# Fitting an antibody Fv to Aquificaceae pantothenate kinase

This site on pantothenate kinase from Aquificaceae poses a problem of mixed chemistry. A short helical stretch sets nonpolar side chains among charged ones, and the neighboring strands and loops add aliphatic and aromatic surface. A binder has to cover the greasy parts without stranding charges or backbone groups that would otherwise pair with water.

Target sequence: MKVYNKEDLSYKNIVVLEDGKPPEKIEVTEDIIKIYSSRKVFEIPAKSLRGKAILDRLNYQGELTQEIYI

Starting Fv: VH: EVQLVESGGGVVQPGGSLRLSCAASGFTFSNYLMHWVRQAPGKGLEWVSVILEGRGTTYYADSVKGRFSISRDDSKNSLYLQMNSLRTEDTALYYCAKQDNTTLTESGGFSTILDVWGQGTTVTVSS VL: QSVLTQPPSASGTPGQRVTISCSGSSSNIGYSGVNWYQQLPGTAPKLLIYSNNKRPSGVPDRFSGSKSGTSASLAISGLQSEDEADYYCAAESSSLRVVFGGGTKLTVL

This is the structural model for those sequences.
């Protein structure tokens, strides 16, 4: 399991639509992505189109300037 | 108002090429996965391709893989479909469609939601 | 051949309740939520139902959806002449593709 804490996410420009804020935490297993907002936990399969898009953002090593919403 | 407008359709011979465009407005284009879906005359919907946001990972239906190339230009709010080696069975109305991001659920439910569609652009492949 | 199976046609009279079935597998309907699209004659498809049973704003509550196992159903109560259209179910597959049903032509008699 890989865990992305708030500090790890600060340069990823990811916004949770539910609360309009960056995630508090993202946890990634082989099968599931868990996204923690200030109020809720969202789950999506890692092997889904949206899941792949989230993982691409988390794994990208270059400069990230545009926001994405999840 | 969210809008998608396709263009670039036309009549070509088998083996020819066309490039379709889709102009997006009314939303932050770079945040969304974008799809092409086609519909042959008198037939049902057939999914063609998707491009993810960010690094732009792509997936294709087996029927078009290796012949079609989906791309996007976020600075121009535009989606493209380069179609090469066209066949008569590629004759269809081609729609672009936006995937919605707002439907993540708390308990592991997910859905690929095509919430906005363009009017389509017609491609005819005939000799 | 469509990956999801729908009856090619359905019919009813005004005021009736009509259902349209959609059958798939564990790799699609059993994997992701089901969406339904309405295509009125000569128009682009429009999202009608998402995530099995949810309605977008502007879709009347006489449209409803359900899912059980690898099958889904669209129900239209209080059938009206403007409901005459083609209806498509769709899901995401575990192979990272979108799959559609073959469509159902609904005739209002």

All structures and outcomes here come from a model, and none is an experimental measurement. Binder residues carry H: for the heavy chain or L: for the light chain, while target residues have no prefix. Numbering runs sequentially along each chain rather than following an antibody scheme.

At the outset, H:L33, H:V50, H:Y59, L:E92 and L:L96 surround the target's L49. CDR-H2 lies along the helix at K52, A53 and D56, and CDR-H3 reaches the strand residues F42 and I44. Each candidate is built on and compared with the reference, the best design so far, which is initially the starting Fv.

## 1. CDR-H3 and CDR-L3

H:G109D + H:F110Y + L:V98I leaves predicted affinity essentially unchanged. H:Y110 keeps the phenylalanine's packing against I44, P45 and S48, and also meets R50, hydrogen bonding to its backbone. H:D109 loses the glycine's faint contact with E43, while L:I98 only grazes L49, as the valine does. The added hydrogen bond brings no net gain in this combination, and the reference stays.

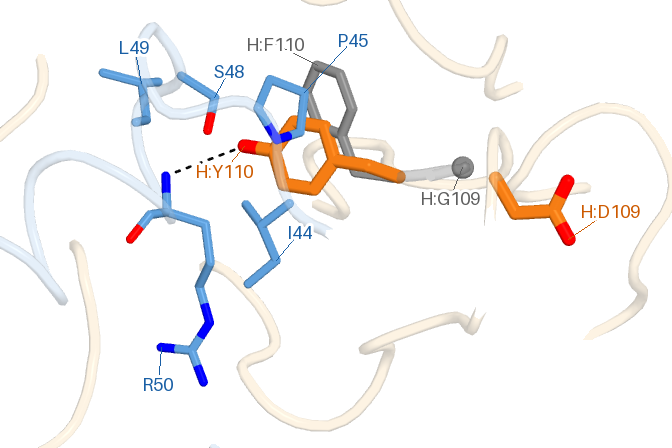
H:F110Y and H:G109D near target I44, P45, S48, L49 and R50, with old side chains in gray, new ones in orange and target residues in blue. The close-ups each come from a single predicted structure, whose polar contacts are dashed; the text follows the consensus of the predictions, so the two can differ.

## 2. Leucines in CDR-H2 and CDR-L3

H:L52N + L:L96V is predicted to impair binding severely. In the reference, H:L52 rests on K52 and A53, and L:L96 lies against K47, S48, L49 and K52. The model cannot place the candidate reliably, so its contacts are unknown. Making one leucine polar and shortening the other plausibly strips nonpolar cover from the helix, though their effects cannot be separated. Both leucines are retained.

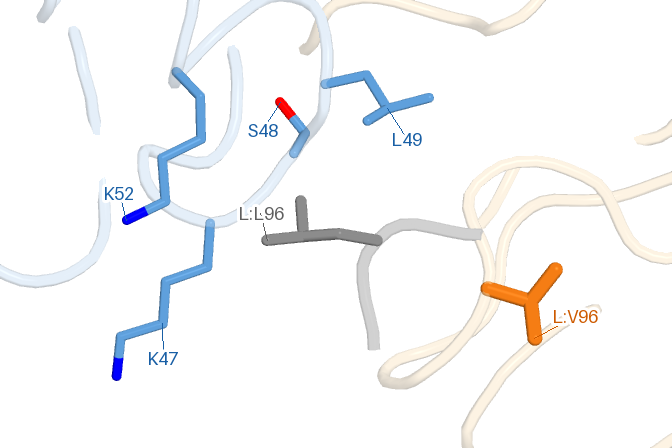
L:L96V, laid onto the reference pose, beside target K47, S48, L49 and K52.

## 3. Polar residues of CDR-H3

With H:N101L + H:E106S, the modelled affinity holds level. Position H:101 trades a hydrogen bond to the Y69 backbone for packing on L17. H:E106 lies against K40 and F42, whereas the shorter serine merely brushes K40, V41 and F42. Either the gains and losses cancel or these contacts matter little. Neither mutation is kept.

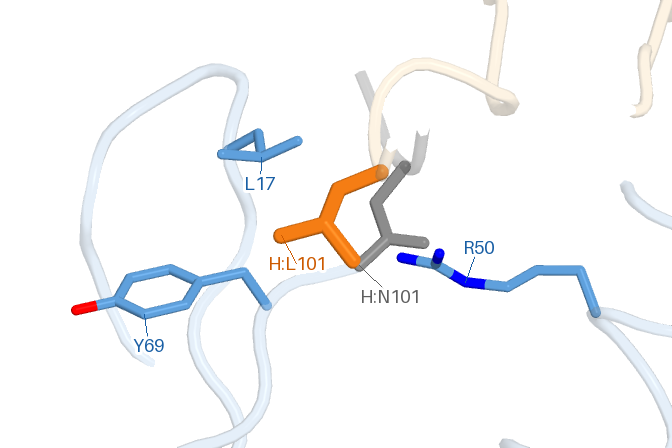
H:N101L with target L17, R50 and Y69.

## 4. The start of CDR-H2

H:V50R + H:L52S is far less likely to bind, by the model. The original valine touches L49 and the leucine covers K52 and A53, but the candidate has no dependable pose. Arginine brings bulk and charge to a nonpolar contact, and serine offers little surface to replace leucine. Either could be responsible, and the reference is unchanged.

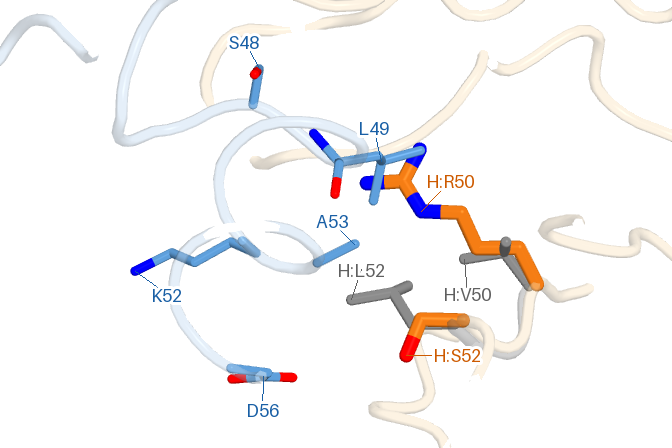
H:L52S and H:V50R, overlaid on the reference pose, with target S48, L49, K52, A53 and D56.

## 5. An indole in CDR-H2

H:L52W alone is predicted to diminish binding sharply. Tryptophan keeps contact with A53 but meets I68 instead of K52. The pose shifts, and H:L104 comes away from I44. Hydrophobicity is evidently not enough here: together with the asparagine and serine candidates, this suggests a space that suits leucine's size and shape. H:L52 stays.

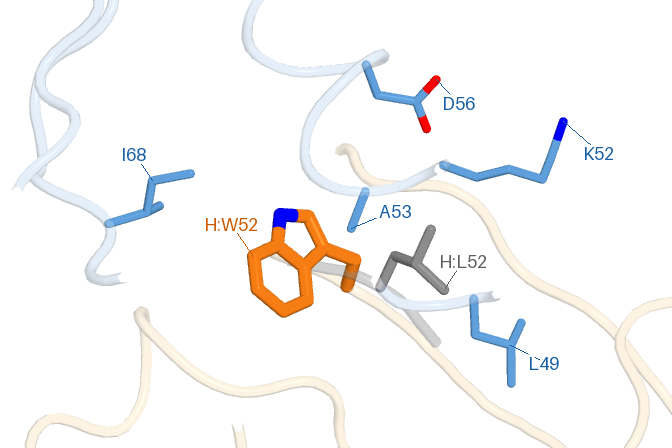
H:L52W among target L49, K52, A53, D56 and I68.

## 6. CDR-H1 and CDR-L3

For H:S30D + H:N31S + L:L96F, predicted affinity is about the same. H:D30 preserves the serine's hydrogen bond to Q66 and adds packing there. H:S31 bonds to the E67 backbone, where asparagine only skims E67, I68 and Y69. L:F96 holds K47, S48 and L49 but loses K52. A larger hydrophobe seems tolerable at L:96 in this setting, but the set is not adopted.

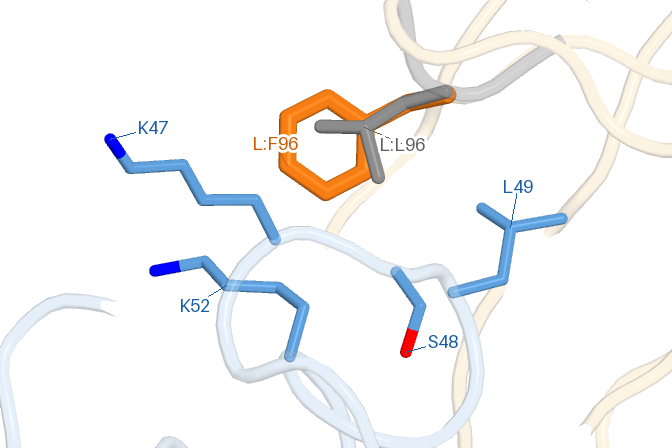
L:L96F against target K47, S48, L49 and K52.

## 7. Near target L17 and K47

H:T102I + L:S94R makes no appreciable difference to predicted binding. Isoleucine at H:102 is as loosely associated with L17 as threonine is, and arginine at L:94 remains, like serine, at the edge of K47. Neither larger side chain finds a firm partner, and the reference stands.

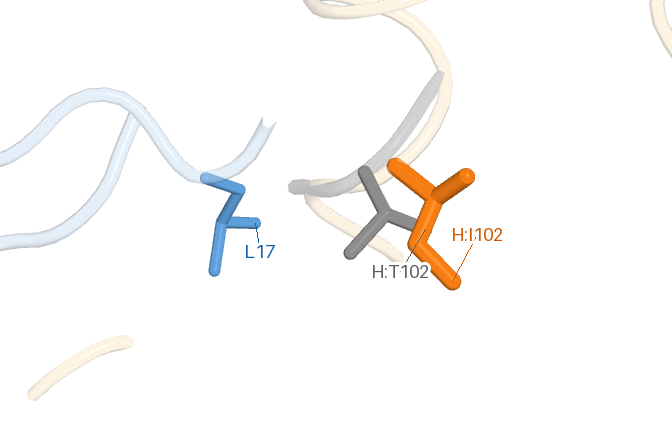
H:T102I next to target L17.

## 8. CDR-H2 and CDR-H3

Predicted affinity decreases with H:Y59E + H:F110W + H:T112D. H:E59 still touches L49 and forms a salt bridge with K52. H:W110 retains P45 and S48 but loses I44, and H:D112, like the threonine, is only just in reach of L49. Lost packing, or carboxylates placed near a leucine, may outweigh the salt bridge. No mutation is isolated, and none is carried forward.

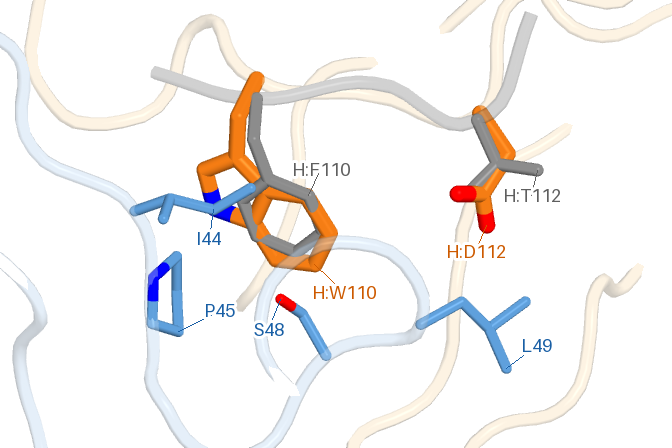
H:F110W and H:T112D with target I44, P45, S48 and L49.

## 9. Two positions in CDR-L3

L:S94A + L:V98I is predicted to impair binding. The light contacts of L:S94 with K47 and L:V98 with L49 disappear, and both H:V50 and L:L96 stop packing on L49. Small peripheral mutations thus seem able to loosen the grip on that leucine. L:V98I also appears in the neutral candidate 1, so the alanine or the combination may be at fault. The pair is dropped.

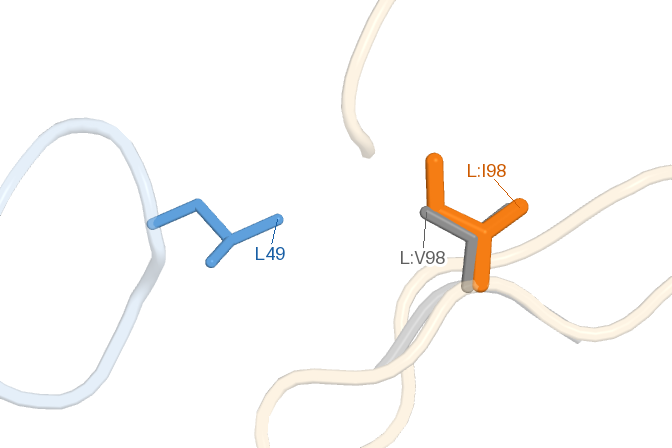
L:V98I beside target L49.

## 10. A proline in CDR-H3

H:G109P is predicted to be neutral for binding. The glycine's marginal contact with E43 goes, and proline makes no lasting contact of its own. Proline restricts the backbone, so this loop position appears not to need glycine's flexibility. The reference keeps H:G109.

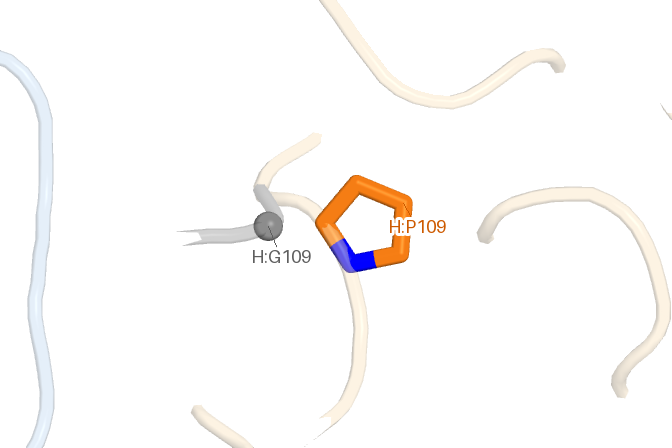
H:G109P, with no target residue close enough to be drawn.

## 11. An imidazole in CDR-H2

H:Y59H is less likely to bind, according to the model. Both rings pack on L49, so the contacts do not explain the loss. Histidine is smaller and more polar than tyrosine, as is the glutamate of candidate 8, which suggests that L49 is better covered by a broad aromatic face. H:Y59 remains.

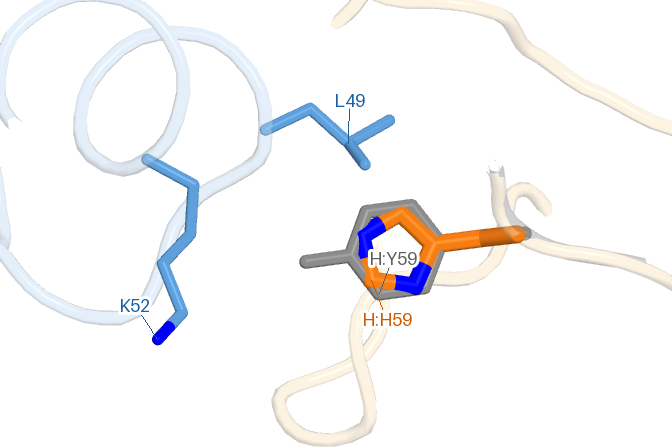
H:Y59H with target L49 and K52.

## 12. Near target D56 and L49

H:R55W + H:T112V is predicted to diminish binding. Arginine lies against D56, and tryptophan extends that contact to N59 and Y60. H:V112 stays on the fringe of L49, like threonine. Removing a positive charge beside D56 could cost something, as could losing the threonine hydroxyl, but the contacts do not settle the cause. The reference is retained.

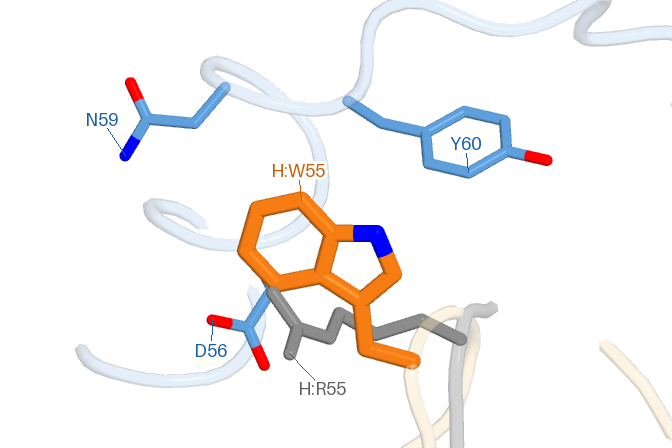
H:R55W alongside target D56, N59 and Y60.

## 13. Polar residues of CDR-H2 and CDR-L3

With H:T57K + L:E92D, predicted affinity decreases steeply. H:T57 hydrogen bonds to D56, whereas lysine finds no stable partner despite its complementary charge. L:E92 packs on S48 and L49 and bonds to the L49 backbone, but the shorter aspartate only brushes S48. New packing of H:F110 on R50 does not compensate. Both polar contacts probably depend on exact reach, though their shares of the loss are unknown. The candidate is set aside.

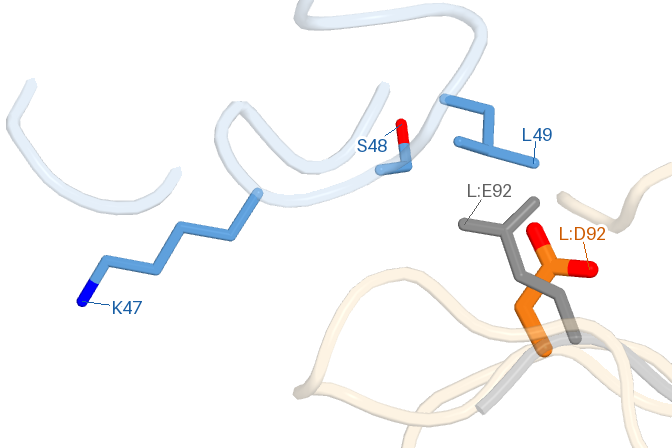
L:E92D near target K47, S48 and L49.

## 14. CDR-H1, CDR-H2 and CDR-L3

H:L33F + H:G54F + L:S94N is predicted to improve binding. H:F33 extends the leucine's contact with L49 to R50 and A53. H:F54 lies against D56, R57, Y60 and L64, where glycine has no steady contact. L:N94, like serine, hardly engages K47.

Nearby, H:L52 moves from K52 to L49, H:T102 packs on Y69, and the H:T103 backbone bonds to R50. The rings plausibly help by covering nonpolar surface, including the hydrocarbon stems of the arginines, but neither is tested alone. All three mutations enter the new reference.

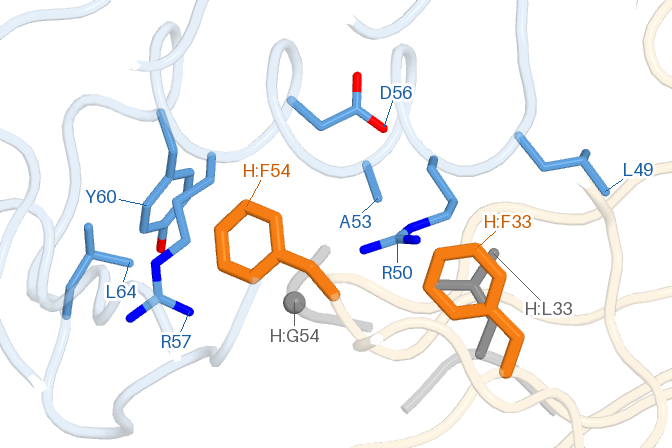
H:L33F and H:G54F with target L49, R50, A53, D56, R57, Y60 and L64.

## 15. CDR-H3 and the strands

H:N101L + H:L104F is predicted to boost binding. In the current reference, H:N101 contacts R50, including a backbone hydrogen bond, whereas leucine packs on L17 and Y69. H:F104 keeps the leucine's contacts with F42, I44 and I70 and also reaches I35.

H:T103 swaps its backbone bond to R50 for a side-chain bond and packing, and H:F110 regains I44. Meanwhile H:L52 leaves L49 and H:T102 leaves Y69. Fuller coverage of the hydrophobic strands is a likely explanation, although H:N101L, part of the neutral candidate 3, may also contribute in this background. This candidate becomes the reference.

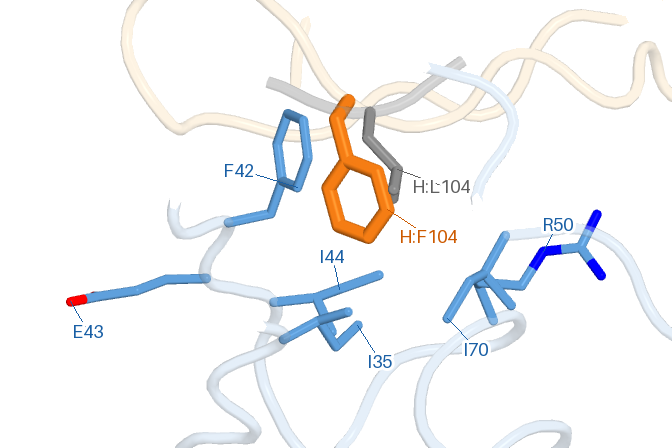
H:L104F among target I35, F42, E43, I44, R50 and I70.

## 16. Charged residues of the heavy chain

H:E53P + H:R55G + H:E106D leaves predicted binding much as it is. H:P53 gives up packing on I68 and only skims Q66. H:G55 loses the arginine's contact, now with Y60, and H:D106 loses a faint one with K40. Elsewhere, H:L52 regains K52 and the backbones of H:D100 and H:L101 bond to R50, while L:Y31 loses its bond to the K47 backbone. These shifts may offset each other, and arginine appears dispensable at H:55 in this context. The reference does not change.

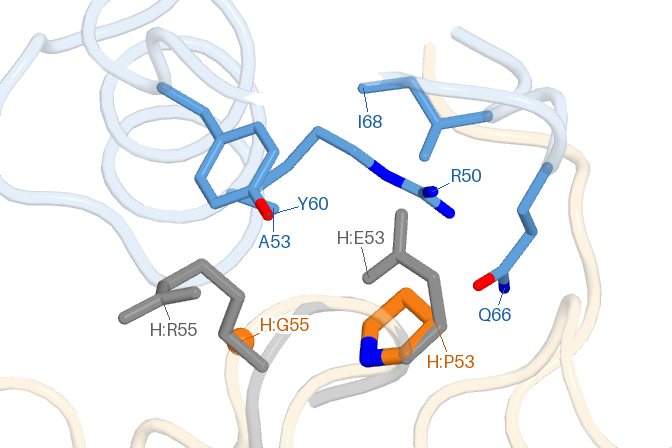
H:E53P and H:R55G with target R50, A53, Y60, Q66 and I68.

## 17. A methyl group in CDR-H3

Predicted affinity increases with H:T102S. Serine and threonine both make only glancing contact with L17, but H:L52 now packs on K52 and the H:D100 backbone bonds to R50. Removing the β-branch, which the isoleucine of candidate 7 retains, may let the loop settle differently. That is uncertain, since the same contacts appear in candidate 16 without a net gain. The mutation is kept.

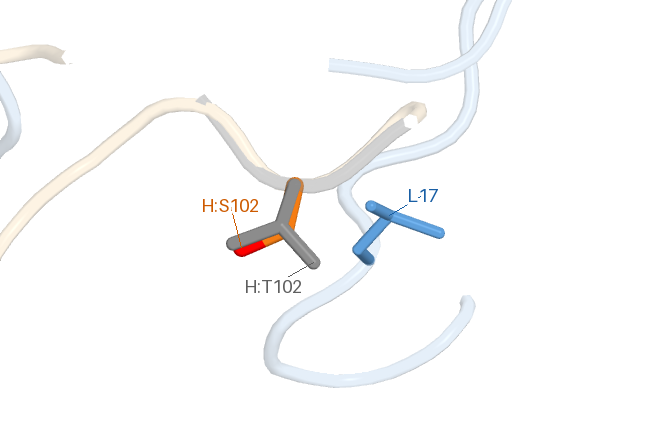
H:T102S beside target L17.

## The resulting design

Candidate 17 is the best design overall, carrying H:L33F + H:G54F + H:N101L + H:T102S + H:L104F + L:S94N. By the model, it is far more likely to bind than the starting Fv, and its interface is predicted with confidence.

Final Fv: VH: EVQLVESGGGVVQPGGSLRLSCAASGFTFSNYFMHWVRQAPGKGLEWVSVILEFRGTTYYADSVKGRFSISRDDSKNSLYLQMNSLRTEDTALYYCAKQDLSTFTESGGFSTILDVWGQGTTVTVSS VL: QSVLTQPPSASGTPGQRVTISCSGSSSNIGYSGVNWYQQLPGTAPKLLIYSNNKRPSGVPDRFSGSKSGTSASLAISGLQSEDEADYYCAAESNSLRVVFGGGTKLTVL

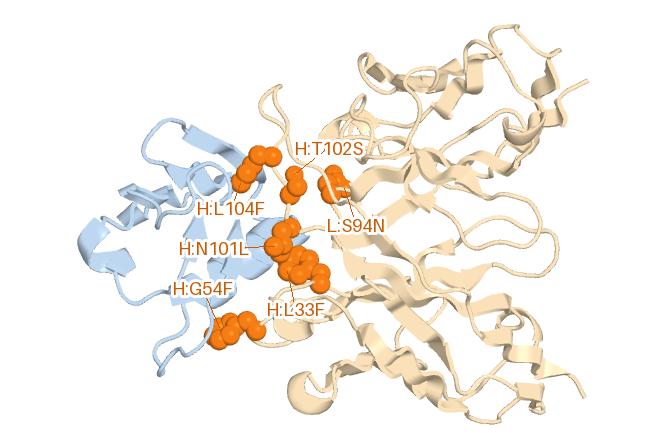
The final complex, with the target in pale blue, the binder in pale orange and side chains that differ from the start as orange spheres.

## What this target wants from a binder

The predictions favor close nonpolar cover around L49 and A53: leucine at H:52, tyrosine at H:59, valine at H:50 and a sizable hydrophobe at L:96. They also favor, as parts of combined mutations, phenylalanine at H:33 on the helix, at H:54 against R57, Y60 and L64, and at H:104 over I35, F42, I44 and I70. H:L101 covers Y69, and H:110 accommodates phenylalanine or tyrosine against I44, P45 and S48.

The favored polar contacts are closely fitted ones: H:T57 to D56, L:E92 to the L49 backbone, and H:T103 and the H:D100 backbone to R50, helped perhaps by serine at H:102. H:106 and H:109 appear permissive.

The model disfavors tryptophan at H:52 and histidine at H:59. It also disfavors combinations that make H:52 polar, put charge at H:50 or H:59, or alter the reach of H:57 and L:92. An added salt bridge or a wider contact does not ensure higher predicted affinity, and the favored designs extend their coverage while keeping L49 enclosed.